# Side-chain changes in a minibinder against a Eubacteriales DUF protein

The target is a Eubacteriales DUF (domain of unknown function) protein, named from an E. rectale gene description.

Target sequence, possibly a single domain of the protein: MVSEKLEKHICDTIKEWQMKIGYQEEPMKLYYPEESLRGLLDIPEDTDLYEALAWFINEVQARLGVIKCSNNGDRYCLEIPPVGCKYIAEEIKDSAFLKDFLEIITSKKGSLEQIADCFRKYDENFVLEDRTADGLGHVYYFTNTDIDDYMYCVESDDFGITYHRFVREDYEKLLNEGGHHHHE

Starting binder, the first template: MSESDIIERAIRILERIIFRLYGDPDEITIEIIKYYDEEGVLLIHIFGKDEDGNILLDLLLVIKN

Folding the sequences together gives this model.
């Protein structure tokens, strides 16, 4: 089992929030389905997840502080203490891509074409998919996942832009469970 | 479309995605943080949270004139 993927995902998530809304002197609560944690820790289905999480918490404590873990049914909450959020704010470098992307998204004249140009700057082989029929908007991602492995969902219309992103597993789940039915 | 209509549409998008990812959670709380940047662009962060305060989905809505 490995600690690097889950630690990276925690840091990426909190860093994005800090880049969007600024550093907050509060704990951050992150939600993880069990299968997501197993994938990020690289453990098989028969490994005790509670023991793996206890190991993970100890492995990252020097950087992220004492993470609190709780389970409520099929959901796991990892609570990152303020000292961990401060570490992320001060020691984790902002992604140059994500900074450029958020600047385009939040600009008055930001467009889907400028977003495409931003992805192309970092990977000429980036992918753009039209998933508006699936309720996911326009989906941008890199083929070279070493650059960034998130799926970026963007809708644009006359009033503005709507943005959110997913880890790849969640995006694939949405496509497999999505259909012609939406709850509207 | 009014600002409130746009926000309501975004909330419906967020709730729909949460349904598809997690099923029908018993209780979803919507938290909204909004502010204007230096260019006058309205930025609205919409969080769908469960009963324990876990963020299930974070959506950024950027309103341009």
């Amino acid at each position: 089992m490995v600690s690097e993927k889950l630690e990276k995902h925690i840091c990426d998530t909190i860093k994005e929030w800090q880049m969007k809304i600024g550093y907050q002197e509060e704990p951050m609560k992150l939600y993880y389905p069990e299968e997501s944690l197993r994938g990020l820790l690289d453990i098989p289905e028969d490994t005790d997840l509670y023991e793996a999480l206890a190991w993970f918490i100890n492995e990252v404590q020097a950087r992220l502080g004492v993470i609190k873990c709780s389970n409520n049914g099929d959901r796991y909450c990892l609570e990152i203490p303020p000292v961990g959020c401060k570490y992320i704010a001060e020691e984790i470098k902002d992604s140059a891509f994500l900074k450029d992307f958020l600047e385009i998204i939040t600009s008055k004249k930001g467009s889907l074409e400028q977003i495409a140009d931003c992805f192309r700057k970092y990977d000429e082989n980036f992918v753009l998919e039209d998933r508006t029929a699936d309720g996911l908007g326009h989906v941008y991602y890199f083929t070279n996942t070493d650059i960034d492995d998130y799926m970026y969902c963007v809708e644009s219309d006359d009033f503005g832009i709507t943005y959110h992103r997913f880890v790849r597993e969640d995006y694939e789940k949405l496509l497999n469970e999505g259909g012609h039915h939406h709850h509207e | 479309m009014s600002e409130s209509d746009i926000i309501e549409r975004a909330i419906r998008i967020l709730e729909r995605i949460i349904f598809r990812l997690y099923g029908d959670p018993d209780e979803i709380t919507i938290e909204i943080i909004k502010y204007y940047d230096e260019e006058g662009v309205l930025l609205i962060h919409i969080f769908g949270k469960d009963e324990d305060g876990n963020i299930l989905l974070d959506l950024l809505l950027v309103i341009k004139n």

All structures and binding effects here are model predictions, and experiments might show otherwise.

## V62->D

Binder V62, on the third strand, packs against target I105 and T106 and forms a backbone hydrogen bond with I161. The predicted consequence of V62->D is a large loss in complex formation. The mutant has no reliable bound position, probably because aspartate puts a charge against a largely nonpolar patch and suits a strand poorly. The template is retained.

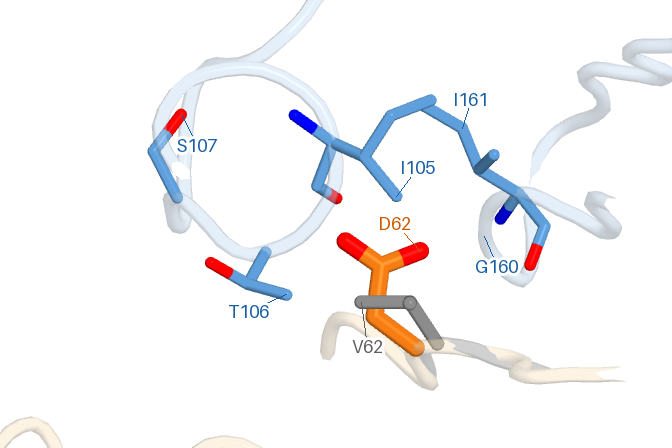
V62->D overlaid on the template's pose near target I105, T106 and I161, with the old side chain gray, the new one orange and target residues blue. Throughout, dashed lines are the polar contacts of just the one model drawn; the text counts only contacts that most of the models share.

## R16->S and I18->V

In the binder's helix, R16 grazes target G135 and the C-terminal tail, while I18 has no lasting target contact. Compared with the template, the mutant is predicted to bind worse, and it is dropped. Its placement on the target is uncertain. Both replacements favor a helix less than the originals, which may matter, but their effects cannot be separated.

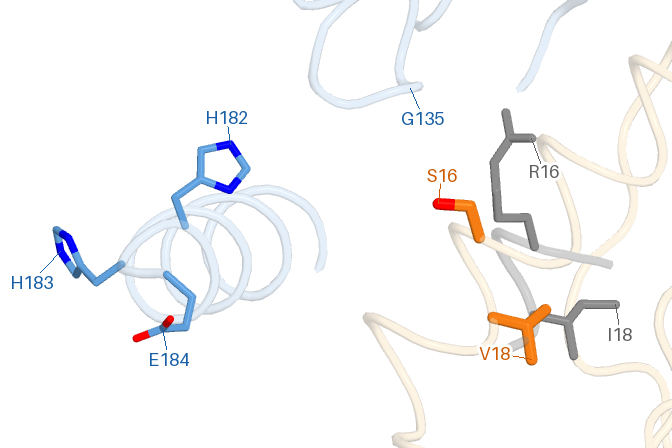
R16->S and I18->V with target G135, H182, H183 and E184.

## I6->N

Binder I6, early in the helix, rests against target F159. I6->N leaves the predicted hold on the target looser, so the template stands. The model finds no convincing arrangement for the pair. A polar amide is presumably a poor substitute for a hydrocarbon side chain beside an aromatic ring.

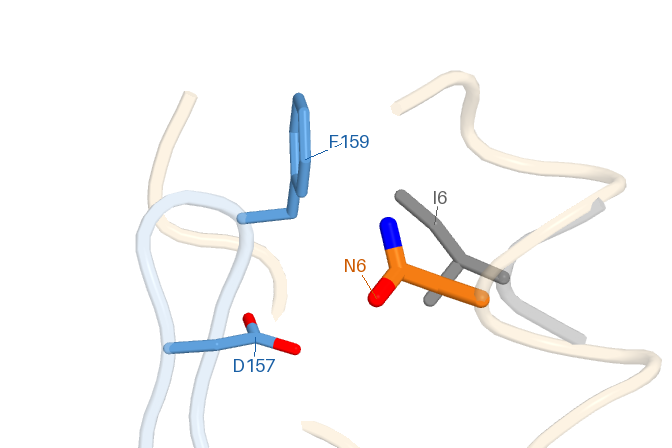
I6->N with target D157 and F159.

## I17->H and H45->N

Binder I17, in the helix, packs against target H164, F166 and L174, and binder H45, on the second strand, against target K20 and I21. For predicted binding, the two changes together are strongly beneficial, and this mutant becomes the template.

H17 keeps the contact with F166, while N45 hydrogen-bonds to K20 and still touches I21. Binder I33 and F47 now also pack on target I21, and binder R16 bonds to the backbone of target G135, although binder D52 loses its bond to target N72. The smaller asparagine may let the binder's sheet settle closer to the target helix, but neither change is tested alone, so the credit cannot be assigned.

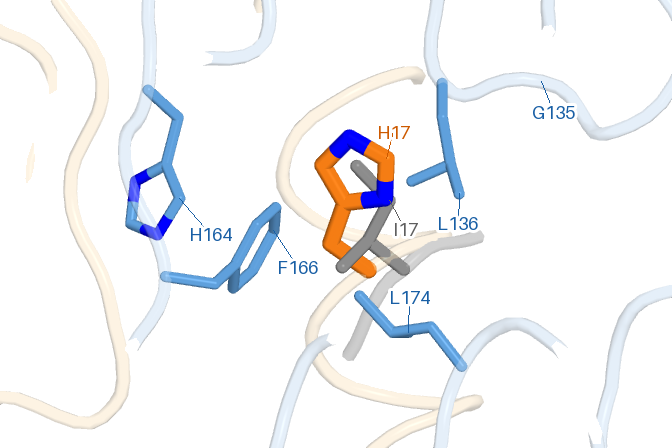
I17->H with target G135, L136, H164, F166 and L174.

## A10->R

Binder A10 lies in the helix without a steady partner on the target. Carrying A10->R, the binder is expected to attach less firmly, and the change is set aside.

R10 forms a salt bridge with target D157 and both packs on and hydrogen-bonds to T162, while binder H17 gains contacts with target G135 and L136. However, binder R9 loses its own bridge to D157, and the binder's R16 and I33 lose target G135 and I21, respectively. The new arginine seems to displace existing interactions more than it adds to them.

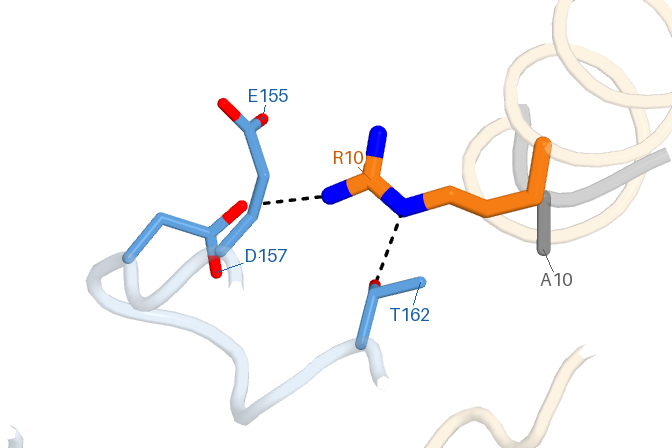
A10->R with target E155, D157 and T162.

## E39->R and F47->H

Binder E39, in a loop, hydrogen-bonds to the backbone of target K108. Binder F47, on the second strand, packs against target W17 and I21. Computed affinity following these changes is much lower, and neither is kept. No dependable complex emerges. Arginine might be repelled by K108, and histidine might cover the nonpolar patch less well, but either could be responsible.

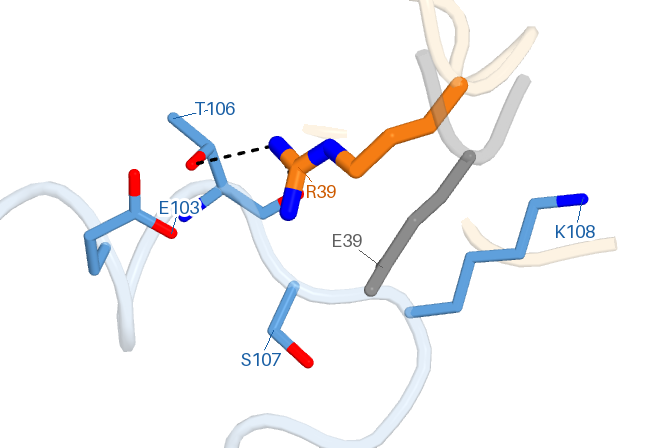
E39->R with target E103, T106, S107 and K108.

## N54->F

Binder N54, at the start of the third strand, lies against target C77. The modelled effect of N54->F on complex formation is a large loss, leaving the template in place. The mutant cannot be positioned with confidence. A plausible reason is that the ring is too bulky for the spot where this strand meets the target.

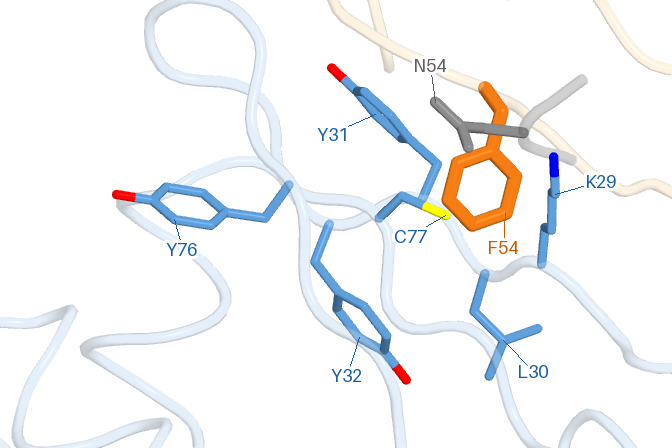
N54->F overlaid on the template's pose near target K29, Y31 and C77.

## I63->L and K64->P

Near the binder's C terminus, I63 brushes target F159 and G160. Binder K64 hydrogen-bonds to the backbones of target S107 and G110 and pairs its own backbone with that of F159. The mutant is predicted to be roughly equivalent to the template and is not adopted.

L63 still brushes F159, and P64 packs on it in place of the lysine's hydrogen bonds. Binder H17 gains contact with target H164, while binder R16 and E39 lose their bonds to the target backbone. The new packing may offset the lost bonds, or those bonds may contribute little.

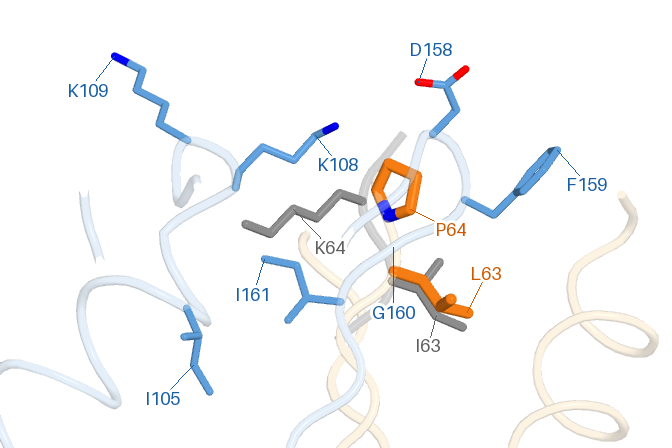
I63->L and K64->P with target I105, K108, F159, G160 and I161.

## I55->F

Binder I55, on the third strand, packs against target W17 and makes backbone hydrogen bonds with K29 and Y31. I55->F leaves the predicted hold about as it was, so isoleucine stays. F55 preserves all these contacts, although binder I33 loses target I21 and binder N45 loses its bond to target K20. The position apparently tolerates a larger nonpolar side chain as long as the backbone pairing survives.

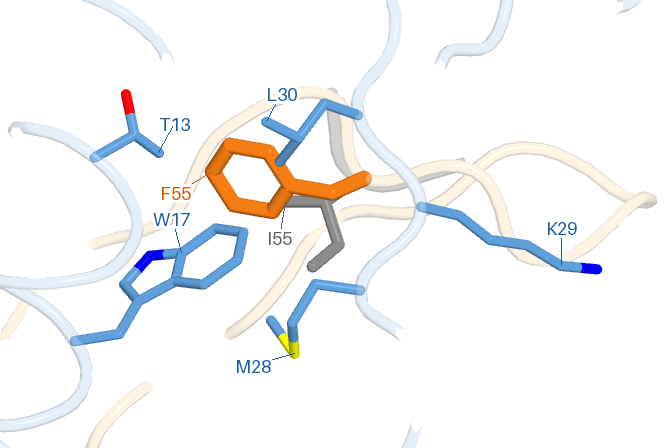
I55->F with target T13, W17, M28, K29 and L30.

## F47->K

Binder F47, changed alone here, covers target W17 and I21. For modelled binding, F47->K is very harmful, and it is discarded. K47 loses W17 and only skims I21, and hydrogen bonds from binder R20, E39 and N45 to the target disappear. A flexible, charged chain probably cannot replace the ring on this hydrophobic surface. That reading also fits the earlier mutant containing F47->H, without proving histidine was the cause there.

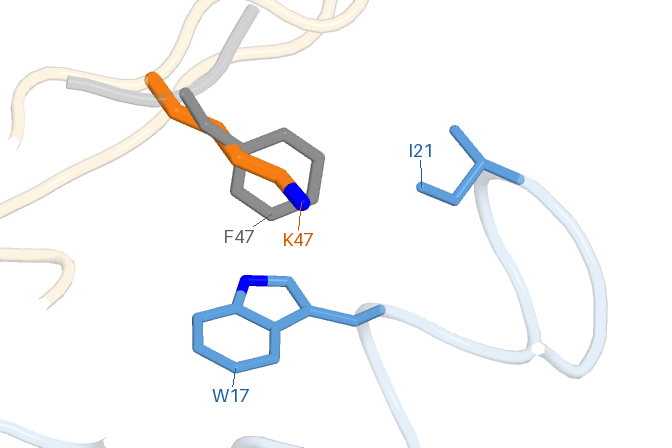
F47->K with target W17 and I21.

## G48->A

Binder G48, on the second strand, makes no persistent contact with the target. With G48->A, the binder is predicted to attach more firmly, and the mutant becomes the template.

A48 does not engage the target either. Elsewhere, binder L61 gains packing on target F159 and T162 and binder K64 on target G160, while binder M1 leaves F159. The benefit is probably indirect: alanine restricts the backbone more than glycine does and may steady the binder's sheet.

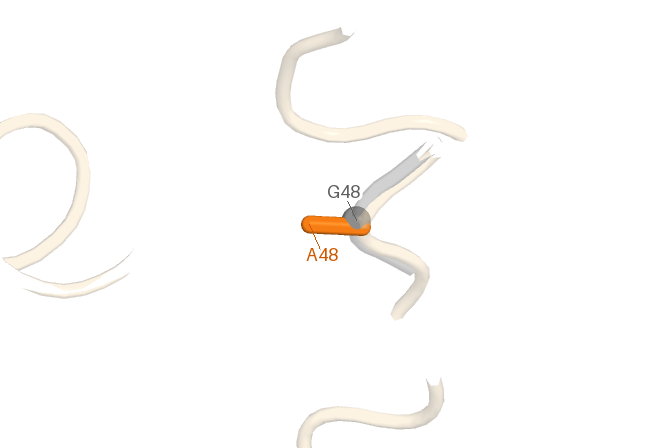
G48->A, with no target residue near enough to be drawn.

## D50->E

Binder D50, at the end of the second strand, forms a salt bridge with target R75. Predicted affinity following D50->E is essentially unchanged, and the template keeps aspartate. E50 makes the same bridge, suggesting that the flexible arginine can accommodate an acid of either length.

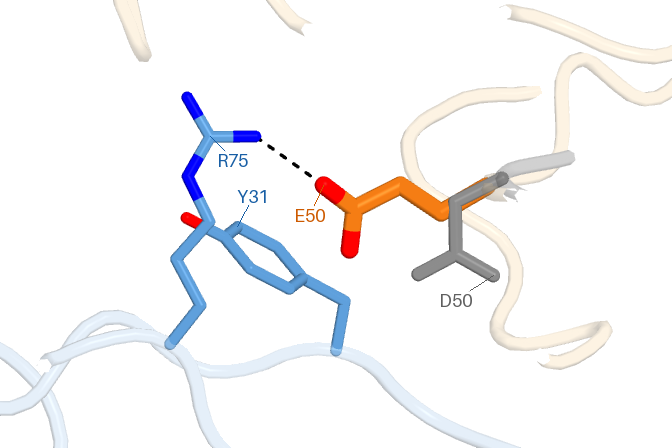
D50->E with target Y31 and R75.

## I6->P

Binder I6 still packs on target F159 in this template. The computed consequence of I6->P is a large loss in complex formation, so it is not carried forward.

P6 still touches F159, and binder D58, I63 and N65 gain target contacts, while binder L61 loses target T162. These contacts do not explain a loss of this size. Proline lacks the backbone hydrogen a helix needs and may distort it. Together with I6->N, this suggests that the position needs both nonpolar character and compatibility with a helix.

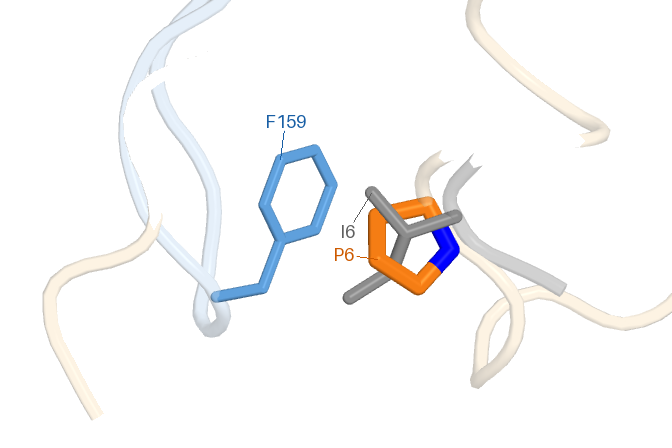
I6->P with target F159.

## Y22->F and I33->V

Binder Y22, at the end of the helix, packs against target Y31 and P33, and binder I33, on the first strand, against target I21. The mutant is predicted to bind worse than the template, which is retained.

F22 and V33 keep the same partners. Farther away, binder L61 loses target F159 and binder K64 loses target G160, while binder M1 regains F159. Removing a hydroxyl and a methyl group may loosen the fit, but the contacts do not show which change matters.

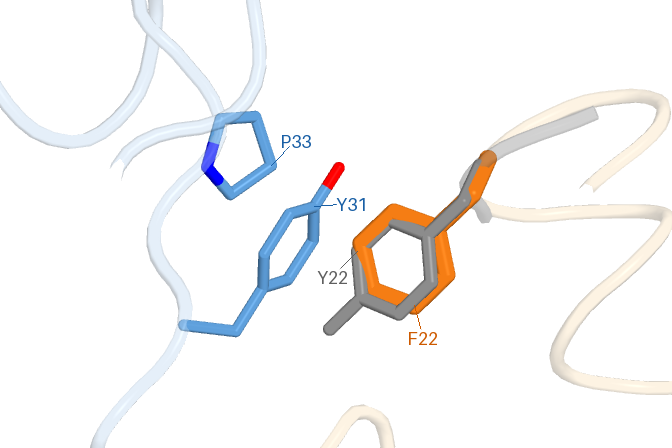
Y22->F with target Y31 and P33.

## N45->S

Binder N45 hydrogen-bonds to target K20 and packs on I21. N45->S leaves the modelled hold looser, so asparagine stays. S45 makes only glancing contact with both residues, and binder K64 loses its packing on target G160. Serine appears too short to fill the site, so any advantage of shrinking the original histidine has a limit.

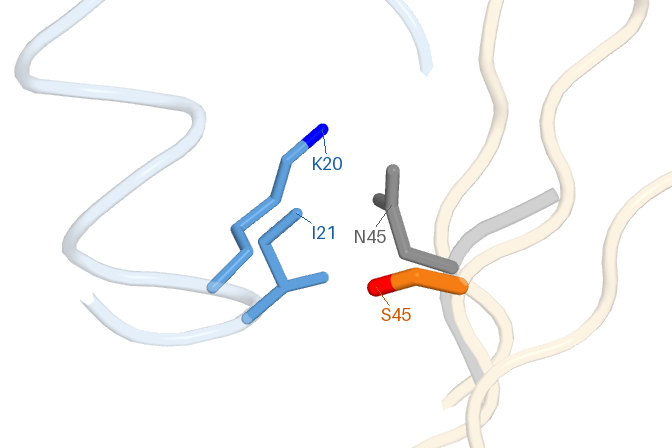
N45->S with target K20 and I21.

## L43->M

Binder L43, on the second strand, packs against target T106. For predicted binding, L43->M is largely inconsequential, and it is not adopted. M43 keeps the T106 contact, although binder N45 loses its bond to target K20. A nonpolar chain of similar volume seems to serve equally well.

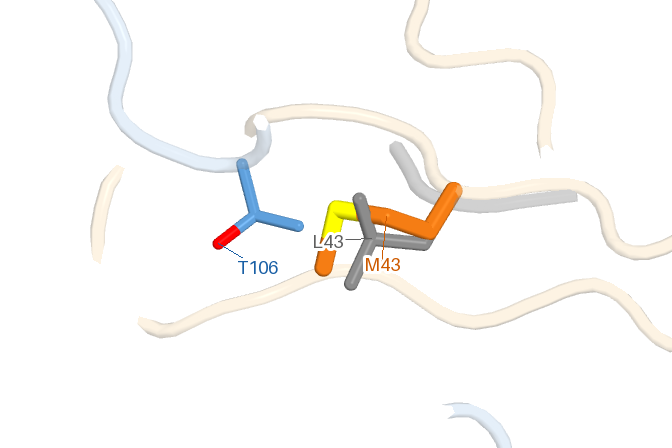
L43->M with target T106.

## The best design and what the target favors

The best design carries I17->H, H45->N and G48->A and is predicted to bind far better than the starting binder, with a confidently modelled interface.

Final sequence: MSESDIIERAIRILERHIFRLYGDPDEITIEIIKYYDEEGVLLINIFAKDEDGNILLDLLLVIKN

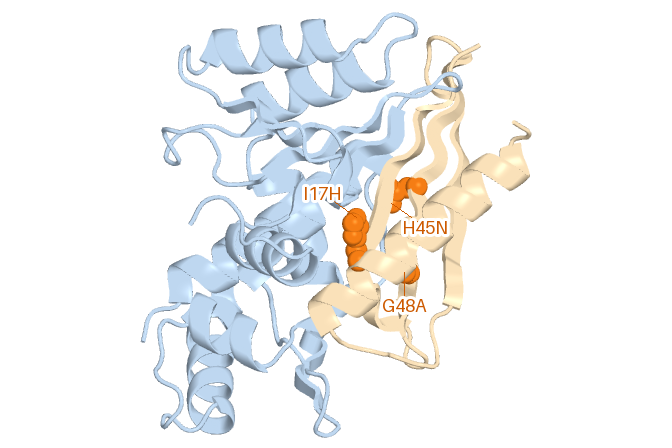
The final complex, with the target pale blue, the binder pale orange and side chains that differ from the start shown as orange spheres.

The predictions favor a binder whose third strand pairs with the target backbone, through binder I55, L60 and V62 against target K29, Y163 and I161, respectively. Nonpolar side chains support this pairing: binder V62 on target I105 and T106, F47 on W17 and I21, and I6 on F159. Binder L21 and Y22 also pack on the target, around F166 and Y31, respectively, though neither is tested alone.

Among polar residues, the models favor binder H17 beside target H164 and F166 in combination with N45, which reaches target K20 where serine falls short. Either acid at binder position 50 pairs with target R75. Positions 43 and 55 accept the other nonpolar residues tried, and alanine is preferred to glycine at 48 despite making no steady target contact.

The predictions argue against a charge at binder positions 47 or 62, asparagine or proline at 6, a bulky ring at 54, and an arginine at 10 that appears to compete with binder R9 for target D157.